A binder for this site on a putative isomerase from Acidobacteriaceae had to cover a patch of aromatic and aliphatic side chains while accommodating the charges and exposed backbone around it. Burying nonpolar surface is generally favorable, but polar groups that lose their water need new partners. All structures and outcomes described here were computed, not measured.

Target sequence: MTKEEVGKLYGRYVKAWKAISVEKRMKILEDVFAADVQYLVPEFQGGREAALEDMAGFQEKFPGAHFEVTEISAHHDVALMTWVLVQLDGTHAMTGHDSLRISSEGKIVNLITFGPSVAMAD

Starting binder sequence: MLEEIIEVLRRLAEILSAEYDRLVERDPDGSDESNRRARRMLFIMMVYVWMLTRAAERLEREERQQ

This is the structural model for those sequences.
């Protein structure tokens, strides 16, 4: 996949972290995740259900916070995404990376998170 | 034991959130840089506490299923 195609795919994924209904979030994940996706964060691993739980818990705790992509690197069927966690007031708080493996159907098979760490000043 | 840890983490999150809200109330427009820096640090602390809490909650569920 091209860098642009990866950016659009991941862009749809990060929308699932916004304050949206469970139904919209599930539809996004059906679109962007493989059925057998591996969701690996530093603290645990799981599948689609683990990601759904994190997204819901995140928005419940931090309403209006969101993620923005600041850098994309892609080749073959893998990508490295750099993101920042942005507060409701626009302040950049934290940064991290997601490593992706993408299927031939253009779906995320592995989503591996590194971080977060404190972001540089906005 | 794990339940106690989760309770302490949730209480810490409440304390952090209350202080965050107090700072927002003091400067709702975000015009004071010092206030914005303090809120940013509290937000970061709240995120780390949330990460620990959700990890502990998942571990607790796994232990119950055994």
């Amino acid at each position: 996949m091209t860098k642009e195609e990866v950016g659009k795919l991941y862009g749809r994924y990060v929308k699932a972290w916004k304050a949206i209904s469970v139904e919209k979030r599930m539809k996004i994940l059906e679109d962007v995740f493989a059925a057998d996706v591996q969701y690996l964060v530093p603290e645990f691993q799981g599948g689609r259900e683990a990601a759904l739980e994190d997204m819901a818990g995140f928005q419940e705790k931090f309403p209006g916070a969101h993620f923005e992509v600041t850098e994309i690197s892609a080749h073959h069927d893998v990508a490295l995404m750099t993101w920042v966690l942005v507060q409701l007031d626009g302040t950049h708080a934290m940064t991290g990376h997601d490593s992706l493996r993408i299927s031939s159907e253009g779906k995320i098979v592995n989503l591996i998170t590194f971080g977060p760490s404190v972001a540089m000043a906005d | 034991m794990l339940e106690e840890i989760i309770e302490v983490l949730r209480r810490l999150a409440e304390i952090l959130s209350a202080e965050y809200d107090r700072l927002v109330e003091r400067d709702p427009d975000g015009s004071d840089e010092s206030n914005r820096r303090a809120r940013r640090m509290l937000f970061i602390m709240m995120v780390y506490v949330w990460m620990l809490t959700r990890a502990a909650e998942r571990l607790e569920r796994e232990e119950r299923q055994q």

The binder faced the target mainly through its second helix. Each candidate was compared with the working design, the best obtained up to that point.

## Candidate 1

R61G replaced a helix 2 arginine that formed a salt bridge with target E53. Under this substitution, the predicted interface became weaker, and the starting design was retained. Glycine made no steady contact; elsewhere, binder M51 gained contact with target E43 and binder V47 lost target L85. Glycine's poor helix propensity may have mattered more than the missing charge.

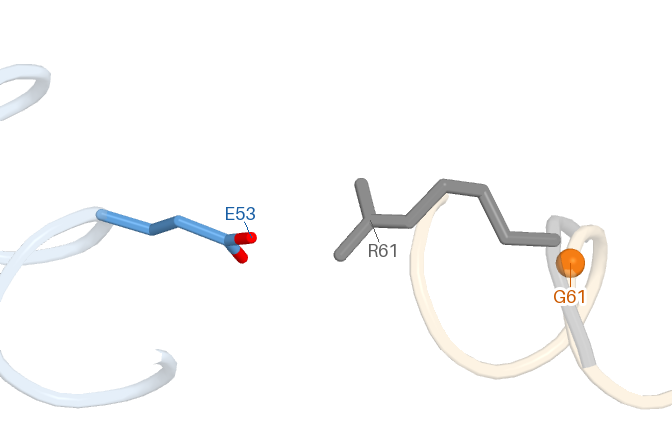
R61G beside target E53, with the old side chain in gray, the new residue in orange and the target in blue. Each close-up shows one of several predicted models, with close polar atoms joined by dashes; a bond that most other predictions lack is treated as absent in the text.

## Candidate 2

A13D in helix 1 accompanied R54Q, A55K and L59Q in helix 2. Binder R54 had formed salt bridges with target E43 and D54 and rested against F44, binder A55 had touched target E43, and the others had no steady partners. With these substitutions, the modelled complex stayed about as stable as before, and none was kept. Binder Q54 held only a hydrogen bond to target D54, while K55 still touched target E43. Binder D13 and S17 both engaged target K61, possibly offsetting the lost salt bridges.

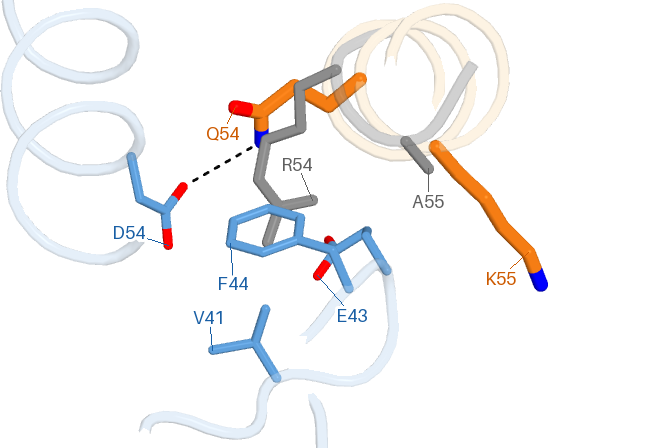
R54Q and A55K with target V41, E43, F44 and D54.

## Candidate 3

R40K altered a helix 2 arginine that lay against target T91 and hydrogen-bonded to the backbone of target H92 and A119. In the predictions, it appeared neutral and was not adopted. Lysine preserved these interactions and touched target A93, which binder I44 lost, suggesting that another long cationic donor could serve here.

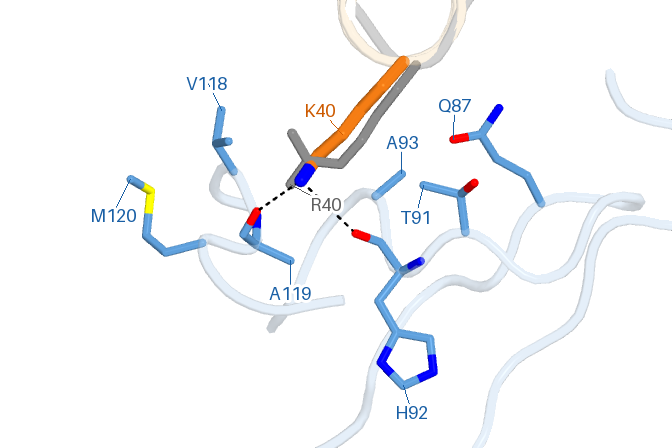
R40K with target T91, H92, A93 and A119.

## Candidate 4

A55K alone replaced the alanine touching target E43. Under this substitution, the computed interface weakened, and alanine was retained. Lysine still touched that glutamate but formed no salt bridge, while binder V47 and W50 lost contact with target L85 and D54, respectively. The longer side chain may have unsettled the helix's fit without an electrostatic return.

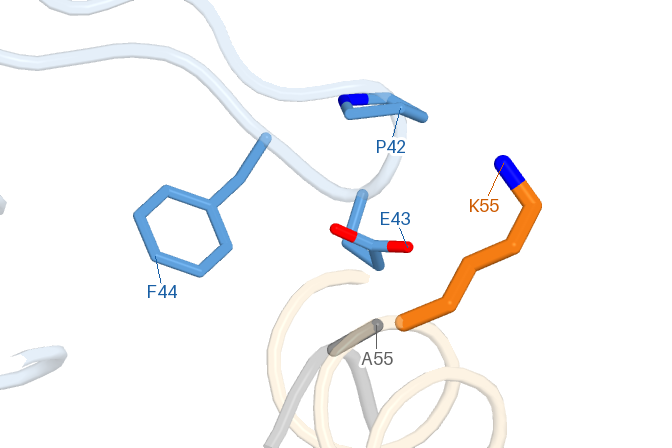
A55K with target P42, E43 and F44.

## Candidate 5

M51A shortened a helix 2 methionine resting on target P116. The predicted complex remained about as stable as before, and the working design stood. Alanine only grazed target E43, and binder V47 lost target L85, so methionine's contact with the proline apparently offered little net benefit.

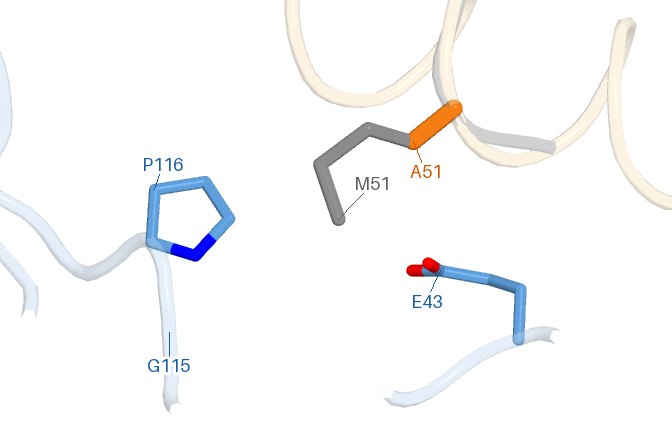
M51A with target E43, G115 and P116.

## Candidate 6

M51L exchanged the same methionine against target P116 for a branched side chain. According to the calculation, it appeared to boost binding, and it entered the working design. Leucine kept the proline contact and added no others. Being less flexible, it may have filled the space at a lower entropic cost.

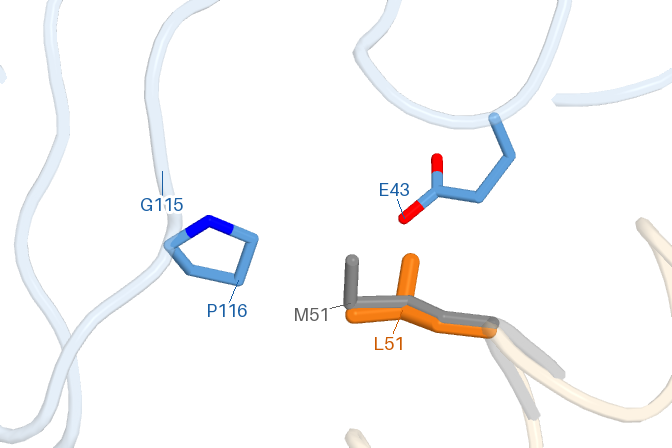
M51L with target E43, G115 and P116.

## Candidate 7

F43V, W50H, R54H and R58L were combined in helix 2. Binder F43 had nestled among target F62, A65, L85, Q87 and A93, and binder W50 against target D54, G57, F58, K61 and F62. Both arginines had touched target F44, with R54 pairing with target E43 and D54, and R58 with target E53. Under these substitutions, the predicted interface became far weaker, and the set was discarded. The binder could not be placed reliably. Loss of aromatic surface and charge pairing together was a plausible cause.

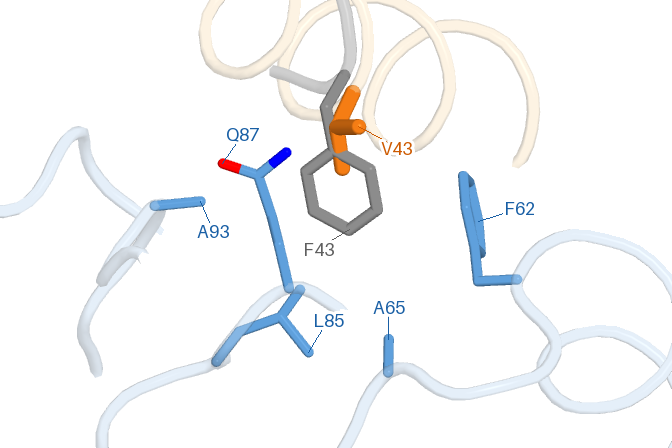
F43V laid onto the earlier design's pose, with target F62, A65, L85, Q87 and A93.

## Candidate 8

L52A trimmed a helix 2 leucine with no steady target contact. The modelled complex held about as well as before, and leucine stayed. Alanine likewise found no partner, consistent with a position outside the interface where either helix-forming residue sufficed.

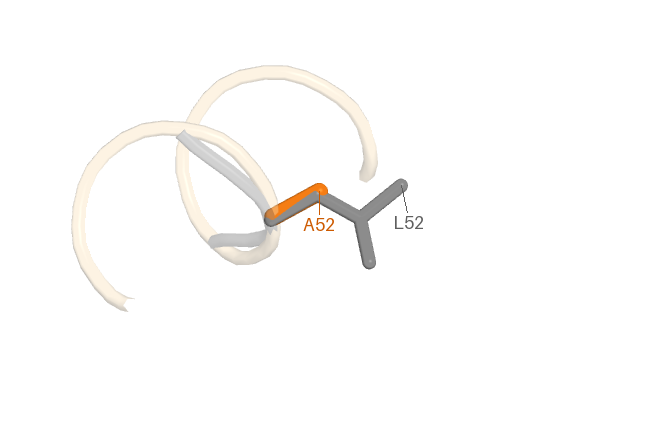
L52A, with no target residue near enough to be drawn.

## Candidate 9

E4R, L12I and A13D in helix 1 were combined with G30Q in the loop; none of the original residues had steadily touched the target. In the predictions, the set appeared to improve binding, and all four were carried forward. Binder D13 formed a salt bridge with target K61, and binder Q30 leaned on target D89. Binder Y48 also gained a hydrogen bond to the target P116 backbone, while binder F43 lost target A65. The new peripheral contacts may have helped, although no substitution could be credited individually.

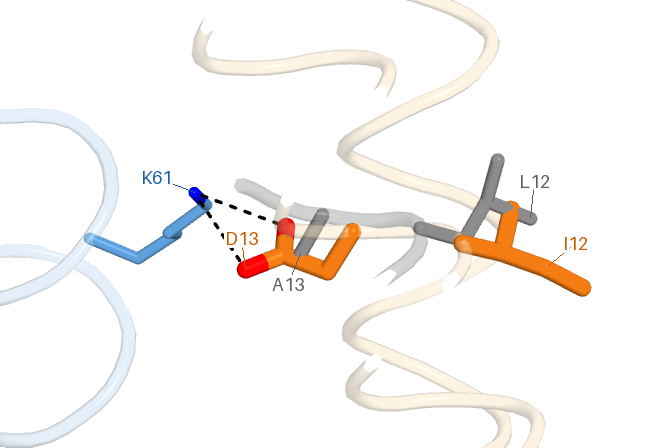
A13D and L12I with target K61.

## Candidate 10

Y48V replaced the helix 2 tyrosine that touched target M94 and hydrogen-bonded to the target P116 backbone. Under this substitution, the computed interface became neither clearly stronger nor weaker, and tyrosine was kept. Valine only brushed target M94, suggesting that the ring and its hydrogen bond were dispensable.

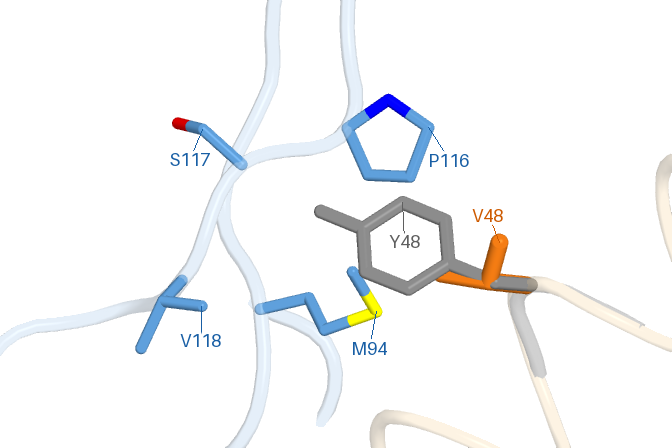
Y48V with target M94, P116, S117 and V118.

## Candidate 11

S17D, W50L, R54Q and R61V altered a helix 1 serine hydrogen-bonded to target K61, the tryptophan lying along the target helix around F58, and the arginines paired with target E43, D54 and E53. Owing to these substitutions, the predicted complex weakened greatly, and none was kept. No dependable binding geometry emerged. Leucine probably covered less surface, and the shift toward negative charge may have suited the acidic rim poorly.

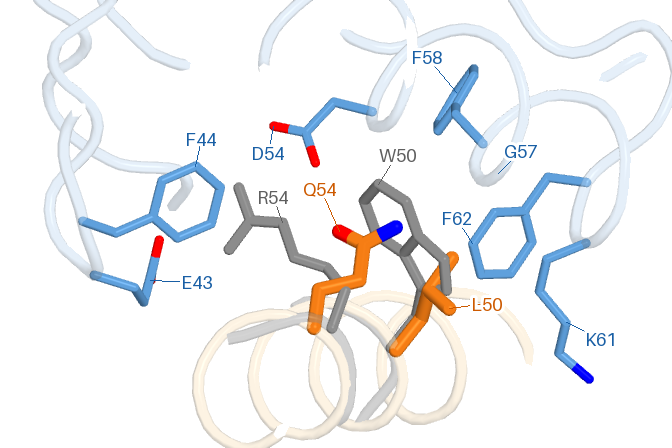
W50L and R54Q laid onto the earlier design's pose, with target E43, D54, F58, K61 and F62.

## Candidate 12

R40M, W50Y, A55F and R61N came together. Binder R40 had gripped the backbone of target H92 and A119 and touched T91 and A121; the other positions had met the target helix around F58, target E43 and target E53, respectively. According to the calculation, the set appeared to compromise binding severely, and it was dropped. Placement was too uncertain to assign contacts. Lost hydrogen bonds, a smaller ring at position 50 or crowding at position 55 could each have contributed.

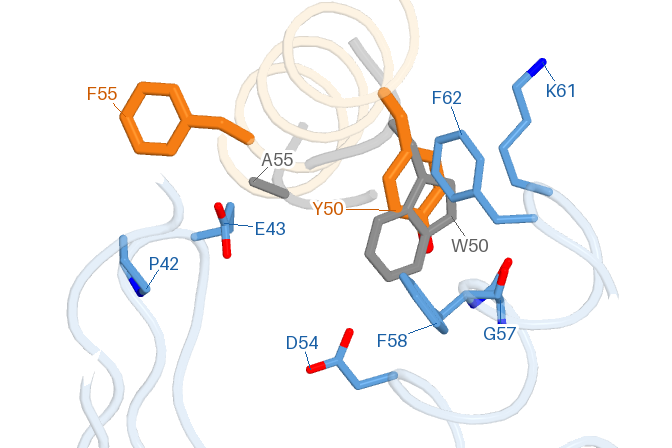
W50Y and A55F with target E43, D54, F58, K61 and F62.

## Candidate 13

R40V, F43V, I44R and W50H changed the backbone-binding arginine, both aromatics against target F62, and a helix 2 isoleucine contacting target A93, M94 and V118. Under these substitutions, the modelled interface became much weaker, and the working design stood. The binder's position was unresolved. Shrinking the aromatics while bringing a charge onto nonpolar surface probably disrupted the central patch, though the effects were not separated.

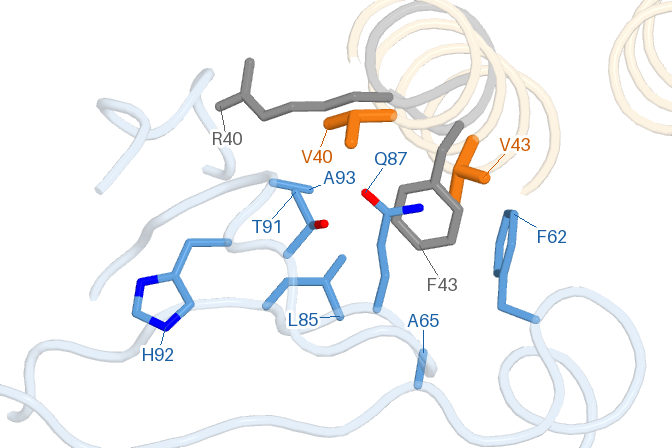
R40V and F43V laid onto the earlier design's pose, with target F62, L85, T91, H92 and A93.

## Candidate 14

R61S replaced the arginine paired with target E53. The predicted complex stayed about as stable as before, and the substitution was not adopted. Serine made no lasting contact, so the salt bridge seemed expendable. This supported a backbone explanation for the earlier glycine result, although the working design had since changed.

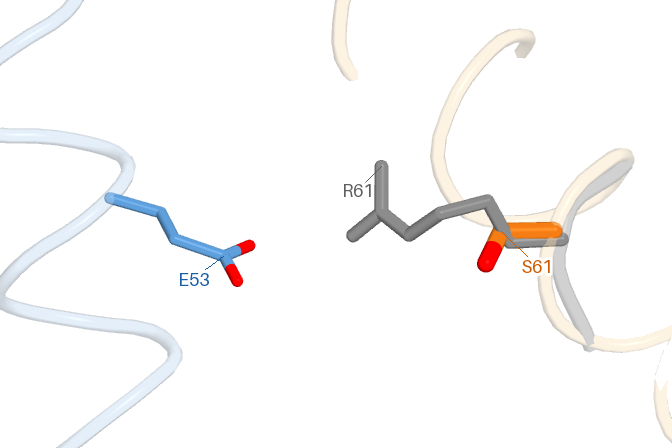
R61S with target E53.

## Candidate 15

M46Q replaced a helix 2 methionine lying against target F62. In the predictions, it appeared neutral, and methionine remained. Glutamine touched the same ring, suggesting that this position tolerated polarity in a side chain of similar length.

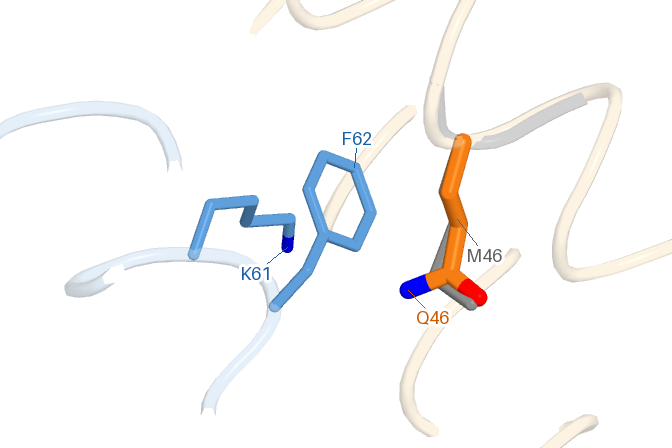
M46Q with target K61 and F62.

## Candidate 16

R40S shortened the arginine that touched target T91 and A121 and bonded to the backbone of H92 and A119. Under this substitution, the computed interface became weaker, and arginine was retained. Serine held none of these contacts. Given that lysine had been tolerated, the position probably needed a donor long enough to reach both target loops.

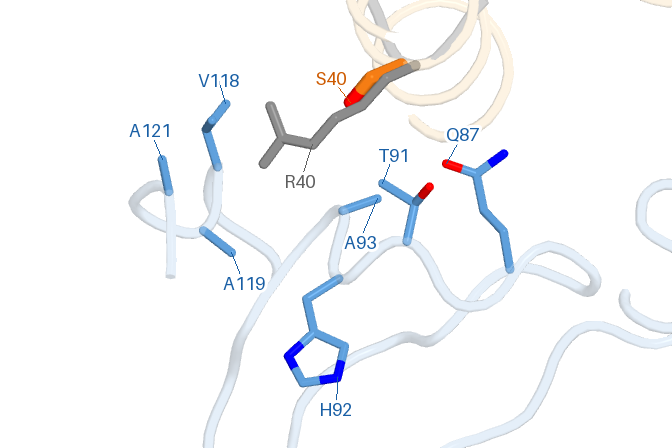
R40S with target T91, H92, A119 and A121.

## Candidate 17

F43E replaced the phenylalanine seated among target F62, L85, Q87 and A93. Owing to this substitution alone, the predicted complex weakened greatly, and phenylalanine stayed. No trustworthy bound arrangement was obtained. A carboxylate would be costly to desolvate in this largely nonpolar pocket and would probably fill it poorly.

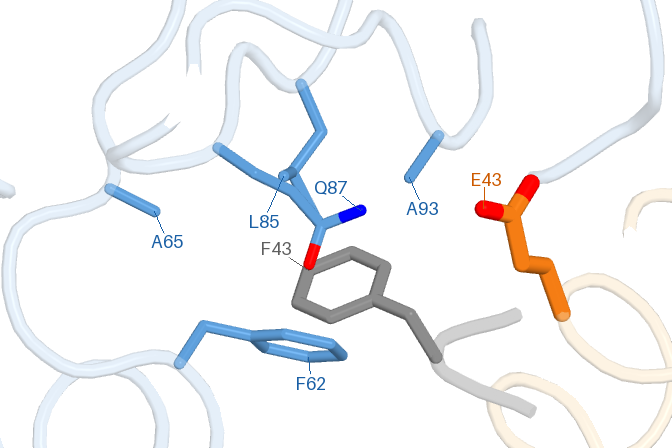
F43E with target F62, A65, L85, Q87 and A93.

## Candidate 18

M1P, Q30G, L51M and A55L were combined. The binder's terminal M1 had no steady partner, whereas Q30, L51 and A55 had touched target D89, P116 and E43, respectively. According to the calculation, the set appeared to compromise binding severely, and it was rejected. Binder P1 stayed free, G30 lost target D89, M51 touched target P116 and E43, and L55 still met target E43. These modest contact changes did not explain so large a decline; undoing M51L and adding bulk at position 55 may have contributed.

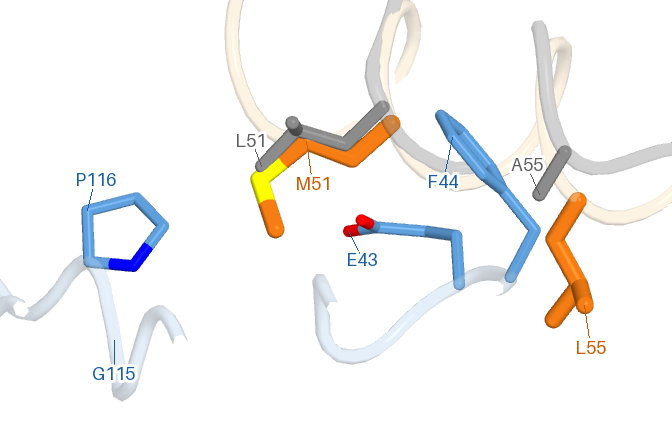
L51M and A55L with target E43, F44, G115 and P116.

## Candidate 19

L59A shortened a helix 2 leucine that had no steady target partner. Under this substitution, the predicted interface became stronger, and the change was kept. Alanine made no steady contact either, so contacts did not explain the gain; an indirect effect on the helix was possible.

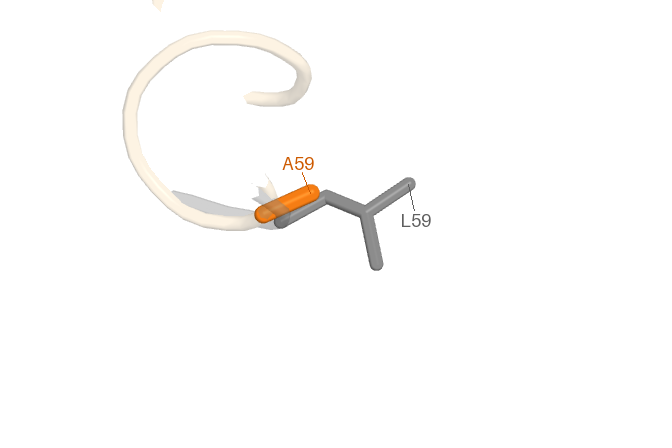
L59A, with no target residue near enough to be drawn.

## The final design and the target's preferences

Candidate 19 was the best overall. It carried E4R, L12I, A13D, G30Q, M51L and L59A, had a confidently modelled interface, and was predicted to be far better than the starting design.

Final binder sequence: MLERIIEVLRRIDEILSAEYDRLVERDPDQSDESNRRARRMLFIMMVYVWLLTRAAERAEREERQQ

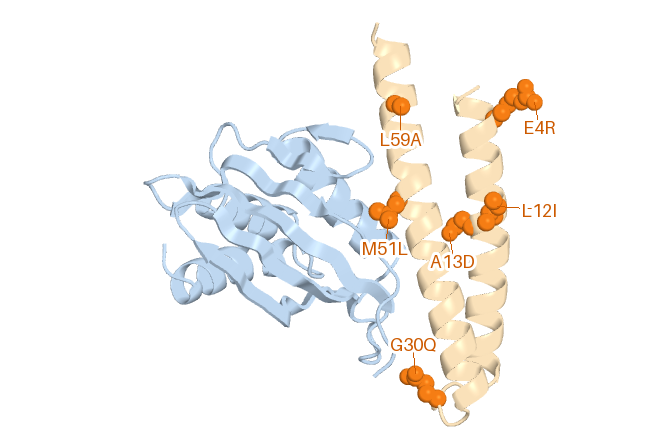
The final complex, with the target in pale blue, the binder in pale orange and side chains differing from the start as orange spheres.

The predictions favored a nonpolar helix face, with binder F43, I44 and V47 covering target F62, L85, A93 and M94. Evidence was most direct for phenylalanine at position 43. Binder W50 also seemed important, since every candidate lacking it fared far worse, but it was never changed alone. Leucine was preferred at position 51, against target P116, and position 40 called for a long cationic donor, arginine or lysine, to reach the target backbone.

At the rim, the favored design paired binder R54 and R58 with target E43, D54 and E53, binder D13 and S17 with target K61, and binder Q30 with target D89, although none of these contributions was isolated. Binder positions 46, 48, 52 and 61 tolerated some change, and alanine was preferred to leucine at 59. The predictions argued against a carboxylate at 43, a short side chain at 40, glycine at 61, lysine and possibly other large residues at 55, and removing several aromatic and arginine contacts at once.